# Shaping a minibinder against a STAS/SEC14 domain-containing protein

The site on this STAS/SEC14 domain-containing protein is built mostly from loops, where nonpolar leucine and valine side chains lie among hydroxyl groups, charges and exposed backbone. A binder has to cover the oily parts while leaving the polar groups a partner or access to water.

Target sequence: MKIFSNPNAKLKSKYGQYQIAVLGSIVGVSAEGMADAAAIERYARDMMDVINSFDGDRWAFLGFLHGSALLTKAGEAELQRSIEWRAKHGMKLGALVIGDTTVQPIVRAQFQRIYDKAGLELGIFTNEEDAIEWLNEKGFES

Starting minibinder, 82 residues: MTPKELAYKEVKETMKKYIPIQAPDGQMLYIPPSGKGIMTIEQLFQDPEFQAFLKRLGSTLSPEDYAEVVLDLFEEGMKPPQ

In silico complex, binder last:
């Protein structure tokens, strides 16, 4: 994942099963496995700190979802709340890189519901290069 | 029996083959029927044999029913047994 190895990236948080990095107008997250409400609450607090310190008024999310990436029902609700907050604080759209798993259709539907309800465009990709190209086309750069 | 009811029954029968253990921190762990290793629910969802089971399960269900059955399995797998 190039955003996390780029020497110009600002690594903002590493706690348990996720990392947050900022590069230009892109806020990147790498996360491993499933998440419940408690995990999402912790992650959301770190994201708030990153976004509140962001030098700019618009940014795009780039998420790398490893493992199952399933959300509990309570986790989906908590992430919905976080994404709605992010939309009010400069997030304009998101790109997700998701692996080919037996539960990927479920994960796609979970995140599509979250982004639809927040009024944000979502792109879903199988590799980093396509996700970054799409973000660049939308006017967001590393 | 509907395909969804059959799927819940098959999940119940499959999970009976696993031995649930609650770790000291409250996390649920599972010993597979092979007896090889011990898994969290996330590791179980990454296990090739369990993925094959999930794939077969999904082949008989609508996307909506597959999501419901799998999410219930996932959430029940995180809870201590009653």
């Amino acid at each position: 994942m190039k955003i996390f190895s780029n020497p110009n990236a600002k690594l903002k948080s590493k706690y348990g099963q996720y990392q947050i990095a900022v590069l230009g107008s892109i806020v990147g997250v790498s996360a491993e496995g499933m998440a419940d409400a408690a995990a999402i609450e912790r992650y959301a607090r770190d994201m708030m700190d990153v976004i509140n310190s962001f030098d700019g008024d618009r940014w795009a999310f780039l998420g790398f979802l490893h493992g199952s990436a399933l959300l509990t029902k309570a986790g989906e609700a908590e992430l919905q709340r976080s994404i709605e907050w992010r939309a009010k604080h400069g997030m304009k759209l998101g790109a997700l890189v998701i692996g080919d798993t037996t539960v990927q259709p479920i994960v796609r539907a979970q995140f599509q519901r979250i982004y639809d309800k927040a009024g944000l465009e979502l792109g879903i990709f199988t590799n980093e290069e396509d996700a970054i190209e799409w973000l660049n086309e939308k006017g967001f750069e590393s | 029996m509907t395909p969804k009811e059959l799927a819940y029954k098959e999940v119940k029968e499959t999970m009976k083959k696993y031995i649930p253990i609650q770790a000291p921190d409250g996390q649920m762990l599972y010993i597979p029927p092979s007896g090889k290793g011990i898994m969290t629910i996330e590791q179980l969802f990454q296990d090739p044999e369990f993925q094959a089971f999930l794939k077969r399960l999904g082949s008989t269900l609508s996307p909506e029913d597959y999501a419901e059955v799998v999410l219930d399995l996932f959430e029940e797998g995180m809870k201590p047994p009653q």

All structures and binding outcomes here come from computation, not from experiment. Each variant is made from, and compared with, the working design, meaning the best design up to that point.

## A67V+F74H

In binder helix 4, A67 rests against target I106, and F74 against target M34, L70, L71 and T72. With A67V+F74H on the binder, predicted binding is sharply down. No reliable complex emerges. A polar imidazole may suit the nonpolar patch poorly, or valine may crowd its neighbours.

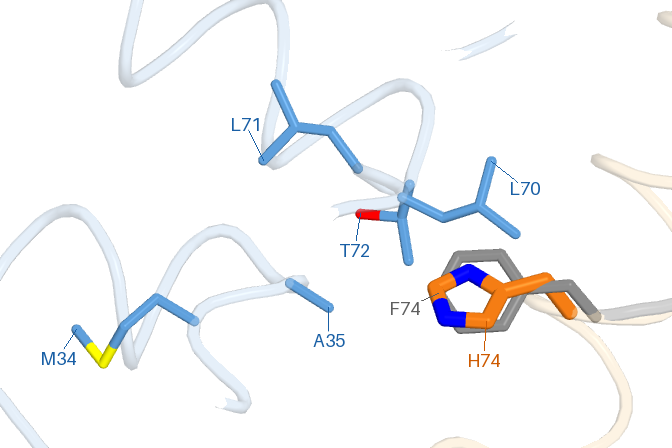
F74H near target M34, A35, L70, L71 and T72, with the old side chain gray, the new one orange and target residues blue. Here and below, any dashes link polar atoms that lie close in one sampled model; the text counts only contacts that most of the models share.

## F45A+F74V

Binder F45, in helix 2, touches target L70 and V103, while F74 covers target M34, L70, L71 and T72. Introduced into the working design, F45A+F74V produces no net change in predicted binding and is not kept. A45 only grazes target M34 and S68, and V74 retains just M34. The contacts do not explain why losing both rings costs so little.

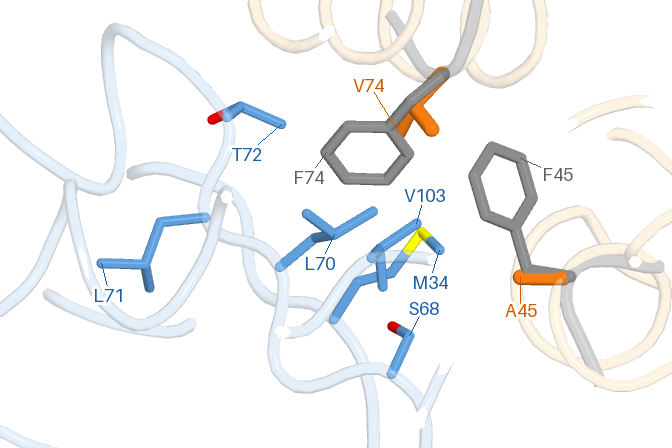
F45A+F74V with target M34, S68, L70, L71, T72 and V103.

## F74Q+E75T

Next to binder F74 and its patch of target M34, L70, L71 and T72, binder E75 touches target T72 and hydrogen bonds to the K73 backbone. Predicted affinity for F74Q+E75T is severely compromised. The binder's placement becomes uncertain, which could reflect lost nonpolar packing, a lost hydrogen bond or both.

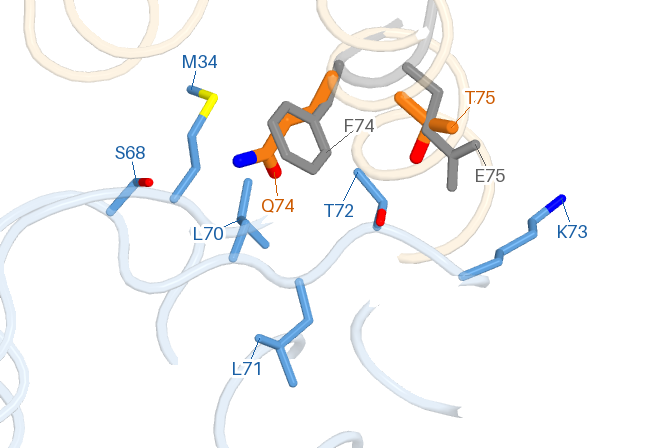
F74Q+E75T, overlaid on the working design's pose, with target M34, S68, L70, L71, T72 and K73.

## V70Q

V70, in binder helix 4, lies against target I106. Applied to this binder, V70Q is predicted to be highly detrimental to binding. There is no dependable pose to inspect, but the substitution acts alone. Its longer, polar side chain probably sheds water beside the isoleucine without finding a hydrogen-bond partner.

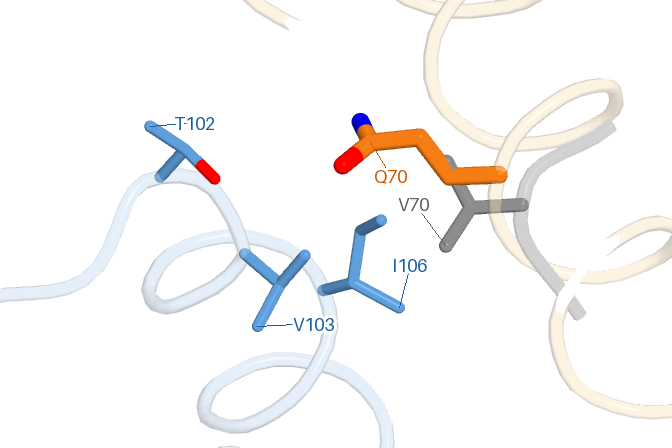
V70Q with target T102, V103 and I106.

## Y66H+E75H

In binder helix 4, Y66 touches target I106 and hydrogen bonds to the T102 backbone; E75 does likewise with target T72 and the K73 backbone. With Y66H+E75H, computed binding is down. H66 has no stable contact and H75 only brushes target T72, suggesting that histidine is too short to keep either bond.

Elsewhere, binder D25 gains a salt bridge to target K14 and binder Q51 a hydrogen bond to the target T102 backbone, while binder I41 and E42 lose contacts around target G33 and M34.

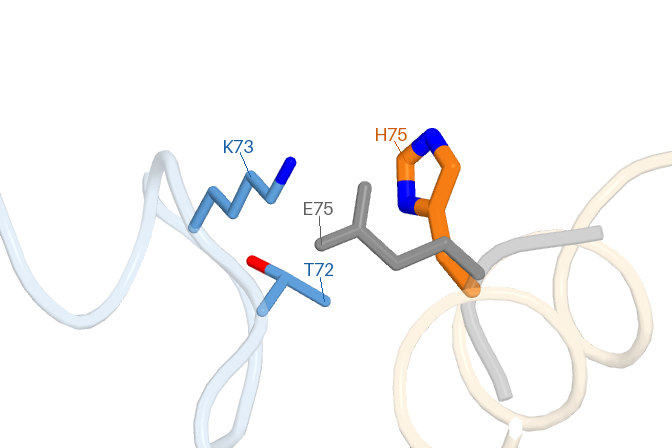
E75H with target T72 and K73.

## E10L+G77L

Neither E10 in binder helix 1 nor G77 in helix 4 has a lasting contact with the target. Introduced together, E10L+G77L produces a gain in predicted binding and is carried forward.

Neither leucine engages the target, although binder F45 picks up target M34 and binder E42 loses its bond to that residue's backbone. The benefit may be indirect, since leucine favors a helix far more than glycine does, but neither substitution can be credited alone.

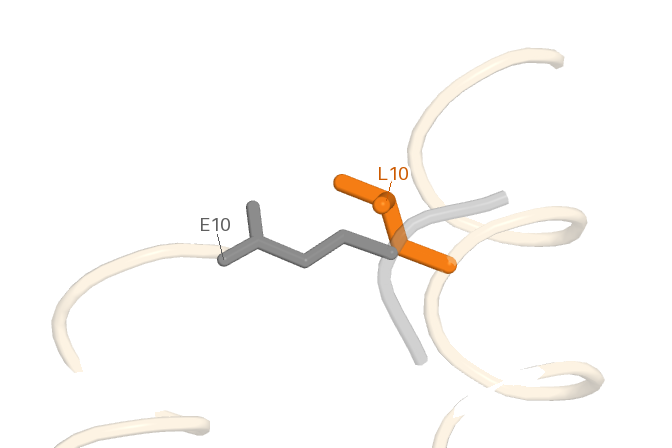
E10L, with no target residue near enough to draw.

## L71W+E75M

Binder L71, in helix 4, contacts target I106, and binder E75 holds target T72 and the K73 backbone. Modelled affinity for L71W+E75M is badly compromised, and no convincing binding mode remains. Tryptophan may be too bulky here, and methionine cannot reproduce a carboxylate's hydrogen bonding.

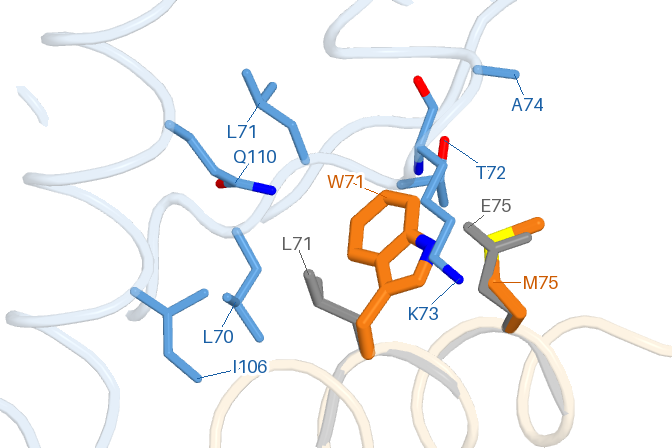
L71W+E75M, overlaid on the working design's pose, with target L70, L71, T72, K73, A74, I106 and Q110.

## Q43E+L71V

Q43, in binder helix 2, has no regular target partner, while binder L71 leans on target I106. Q43E+L71V is predicted to be beneficial for binding, and both substitutions join the working design.

E43 stays out of contact, but V71 now meets target K73. Binder F74 gains target A35, while helix 2 gives up packing on target G33 and M34. The smaller valine may let helix 4 settle differently, though the added charge could also contribute.

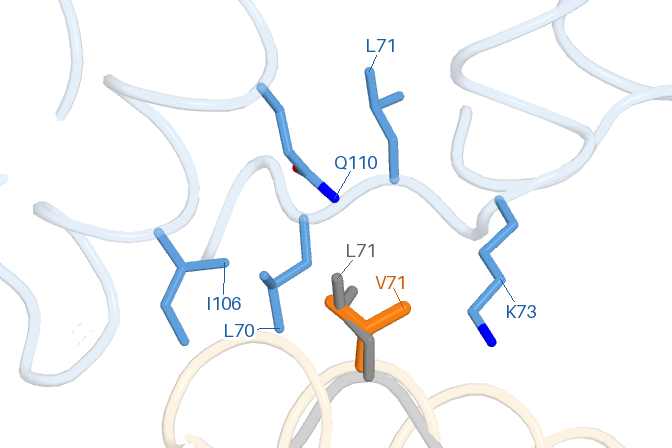
Binder L71V with target L70, L71, K73, I106 and Q110.

## L54M

L54, in binder helix 3, only just reaches target V103. With L54M on the binder, predicted binding is flat, so leucine stays. Methionine makes the same glancing contact, and its flexibility apparently adds nothing.

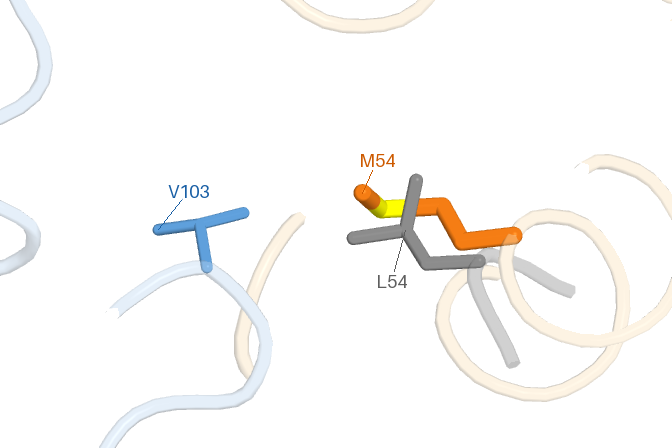
L54M beside target V103.

## E42H

E42, in binder helix 2, sits against target S68 and hydrogen bonds to both its side chain and its backbone. Introduced into the working design, E42H produces a loss in computed binding. Histidine rests on target G33 instead. The likely cost is the serine hydrogen bonding, which the ring does not reproduce.

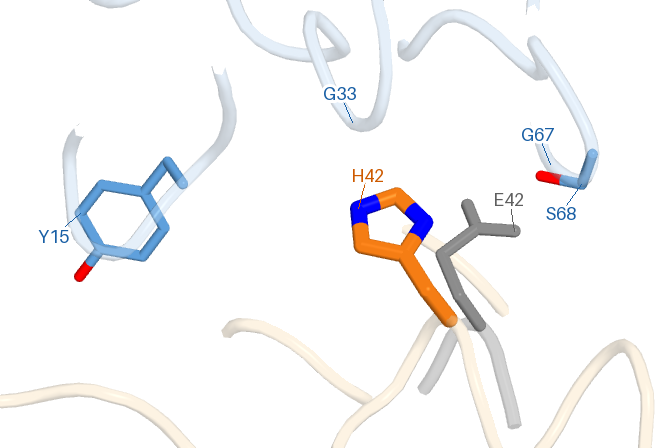
E42H with target Y15, G33, G67 and S68.

## K55R+E75R

K55, in binder helix 3, skims target T102. Binder E75 touches target T72 and K73 and bonds to the latter's backbone. Expected affinity for K55R+E75R is heavily compromised, and the binder cannot be placed with confidence. Reversing a charge beside the target lysine is the likelier cause, although the milder K55R is not tested separately.

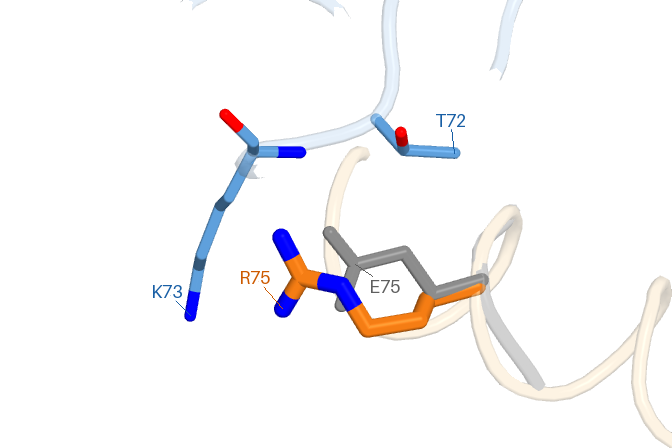
E75R, overlaid on the working design's pose, with target T72 and K73.

## Y66W

In the current working design, binder Y66 lies against target I106. Applied to this binder, Y66W is predicted to be beneficial for binding and is retained. Tryptophan spans target T102 and I106, and binder L54 also comes to rest on T102. The broader ring probably covers this surface more fully.

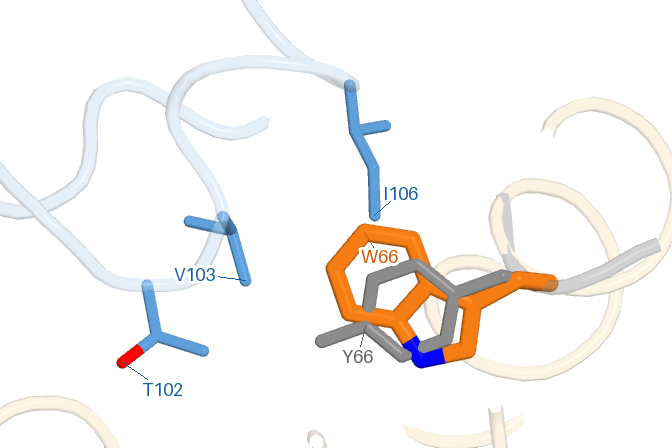
Y66W with target T102, V103 and I106.

## W66Y+L77G

This variant restores two starting residues, replacing binder W66, which covers target T102 and I106, and L77, which has no stable target contact. With W66Y+L77G, predicted binding is down. Tyrosine keeps target I106 and hydrogen bonds to the T102 backbone, but binder L54 loses T102. This fits the idea that broad packing outweighs that bond, though glycine may also loosen helix 4.

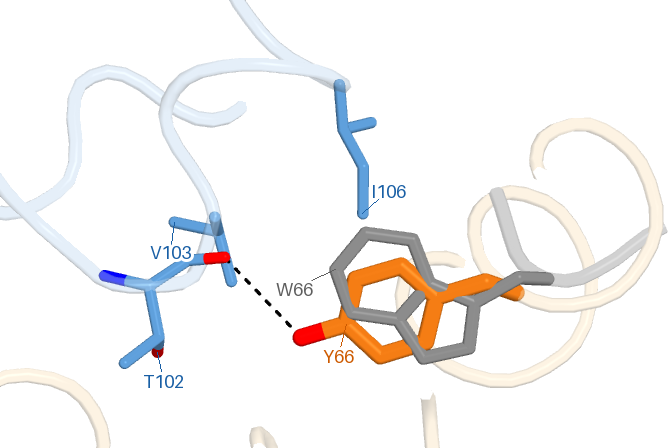
W66Y with target T102, V103 and I106.

## Q51L

Q51, in binder helix 3, touches target T102. Introducing Q51L produces no net change in modelled binding, and it is not adopted. Leucine keeps the contact, so the amide seems dispensable. Any benefit may be offset as binder E42 and L54 lose their packing on target G67 and T102, respectively.

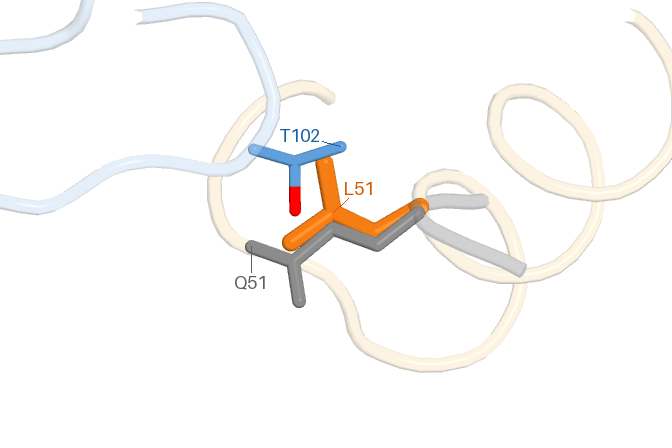
Q51L beside target T102.

## D25I

D25, in a binder loop, lies against target K14 and hydrogen bonds to it through its own backbone. Predicted affinity for D25I is essentially unaltered, so aspartate remains. Isoleucine scarcely reaches the lysine, suggesting that this loop contact contributes little.

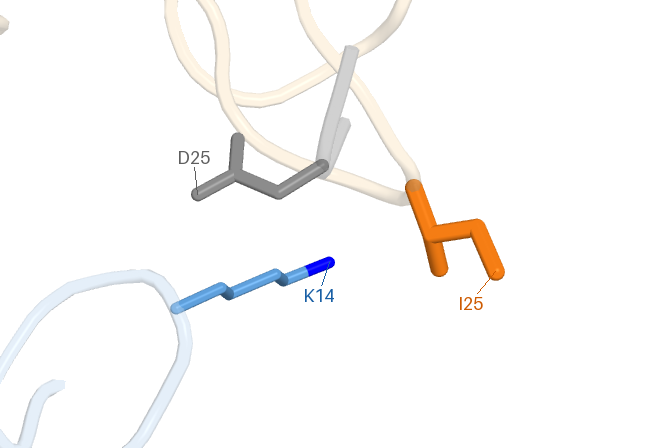
D25I beside target K14.

## E42Q+E75Y

Binder E42 touches target G67 and hydrogen bonds to S68. Binder E75 contacts target T72 and now holds K73 through a salt bridge as well as the backbone bond. E42Q+E75Y is predicted to be detrimental to binding.

Q42 preserves the serine bonds, whereas Y75 keeps only target T72. Binder F45 and V71 gain contacts, and L54 and M78 lose theirs. The lost hold on target K73 is the most plausible cause, but removing the charge at position 42 may matter too.

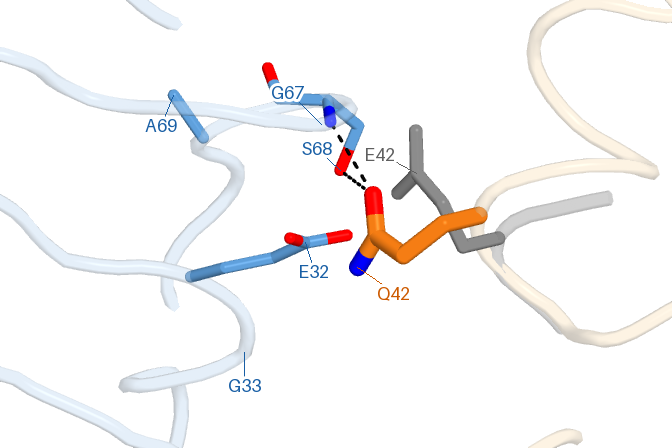
E42Q with target E32, G33, G67, S68 and A69.

## A67L+D72W

In binder helix 4, A67 touches target I106 and D72 forms a salt bridge with target K73. With A67L+D72W on the binder, computed binding is far down. L67 reaches target I106 and R113, but W72 finds no steady partner. Helix 2 gains contacts with target M34 and S68, while binder F74 loses target A35. The added contacts may be too little to repay the broken salt bridge, or leucine may itself shift the helix.

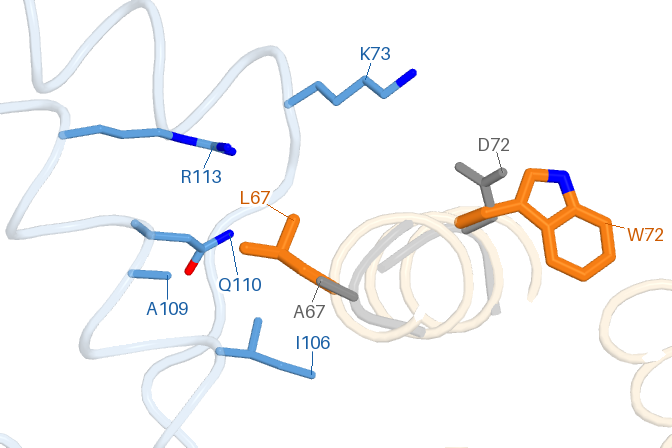
A67L+D72W with target K73, I106, A109, Q110 and R113.

## E42I+F45V

In binder helix 2, E42 engages target G67 and S68, and F45 covers target L70 and V103. Introduced into the working design, E42I+F45V produces a large loss in predicted binding. I42 meets target Y15, V45 merely grazes target M34 and S68, and binder F74 trades target A35 for M34. Since an earlier pair tolerates F45A, the missing serine bonds are the leading suspect, though two β-branched residues could also strain the helix.

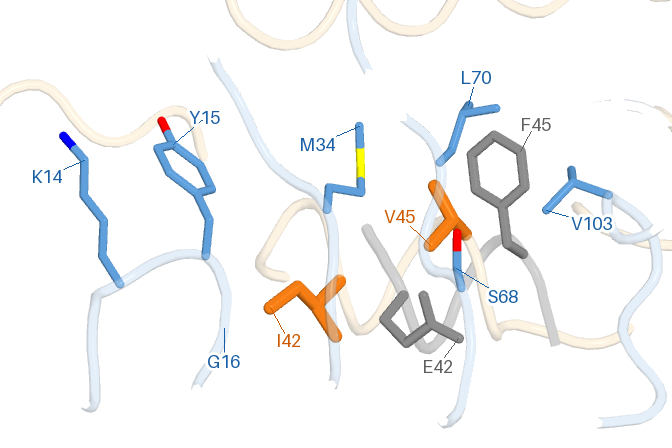
E42I+F45V with target K14, Y15, G16, M34, S68, L70 and V103.

## D25S+A67E

Binder D25 contacts target K14, and binder A67 contacts target I106. D25S+A67E is predicted to be neutral for binding and is not kept. S25 lets go of the target, and binder W66 adds target P105. E67 keeps target I106 and forms a salt bridge with R113, but it also approaches target E76, so attraction and repulsion may cancel.

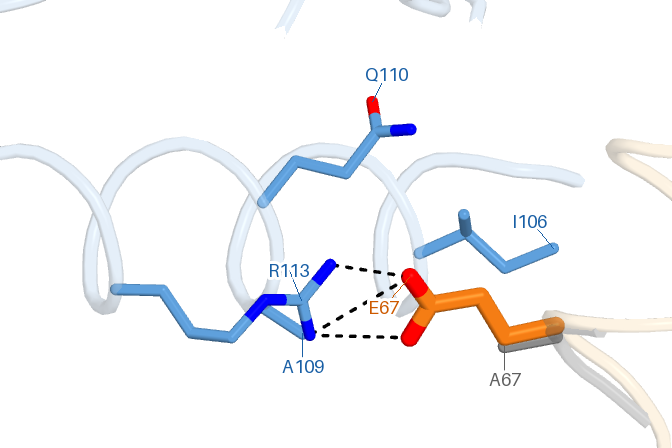
A67E with target I106, A109, Q110 and R113.

## The resulting design: E10L+Q43E+Y66W+L71V+G77L

The best design overall carries these five substitutions and is predicted to bind far better than the starting minibinder, with a confidently modelled interface.

Final sequence: MTPKELAYKLVKETMKKYIPIQAPDGQMLYIPPSGKGIMTIEELFQDPEFQAFLKRLGSTLSPEDWAEVVVDLFEELMKPPQ

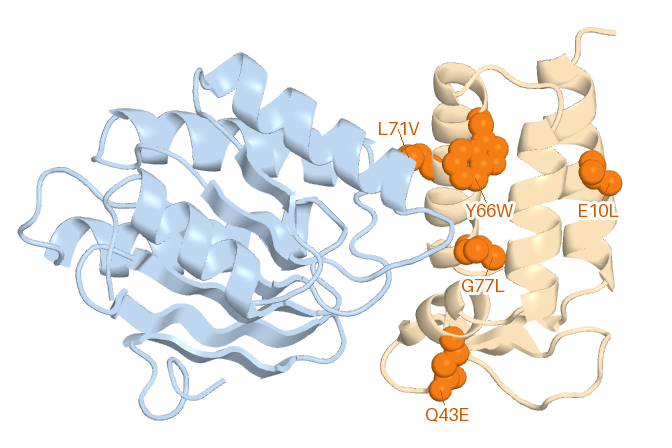
The whole final complex, with the target pale blue, the binder pale orange and side chains that differ from the start as orange spheres.

## What this target wants from a binder

The predictions favor nonpolar packing from helix 4 around target T102 and I106, with a broad aromatic ring at binder position 66 and a compact hydrophobic residue at 70. Single substitutions support both. Binder F45 and F74 cover the patch around target L70. Smaller nonpolar residues are tolerated there as a pair, whereas both variants with a polar residue at 74 fare much worse.

They also favor well-placed polar partners. Binder position 42 should hydrogen bond to target S68, as glutamate does, and acidic D72 and E75 should face target K73. Every variant replacing either of those two acids loses predicted binding, although each carries a second substitution.

E10L+G77L and Q43E+L71V help as pairs, possibly through the binder's shape and seating, while binder positions 25, 51 and 54 tolerate the changes tried. The predictions argue against polar residues at binder positions 70 and 74, side chains at 42 that abandon the target serine, loss of the acids facing target K73 and, more tentatively, extra bulk at binder position 71.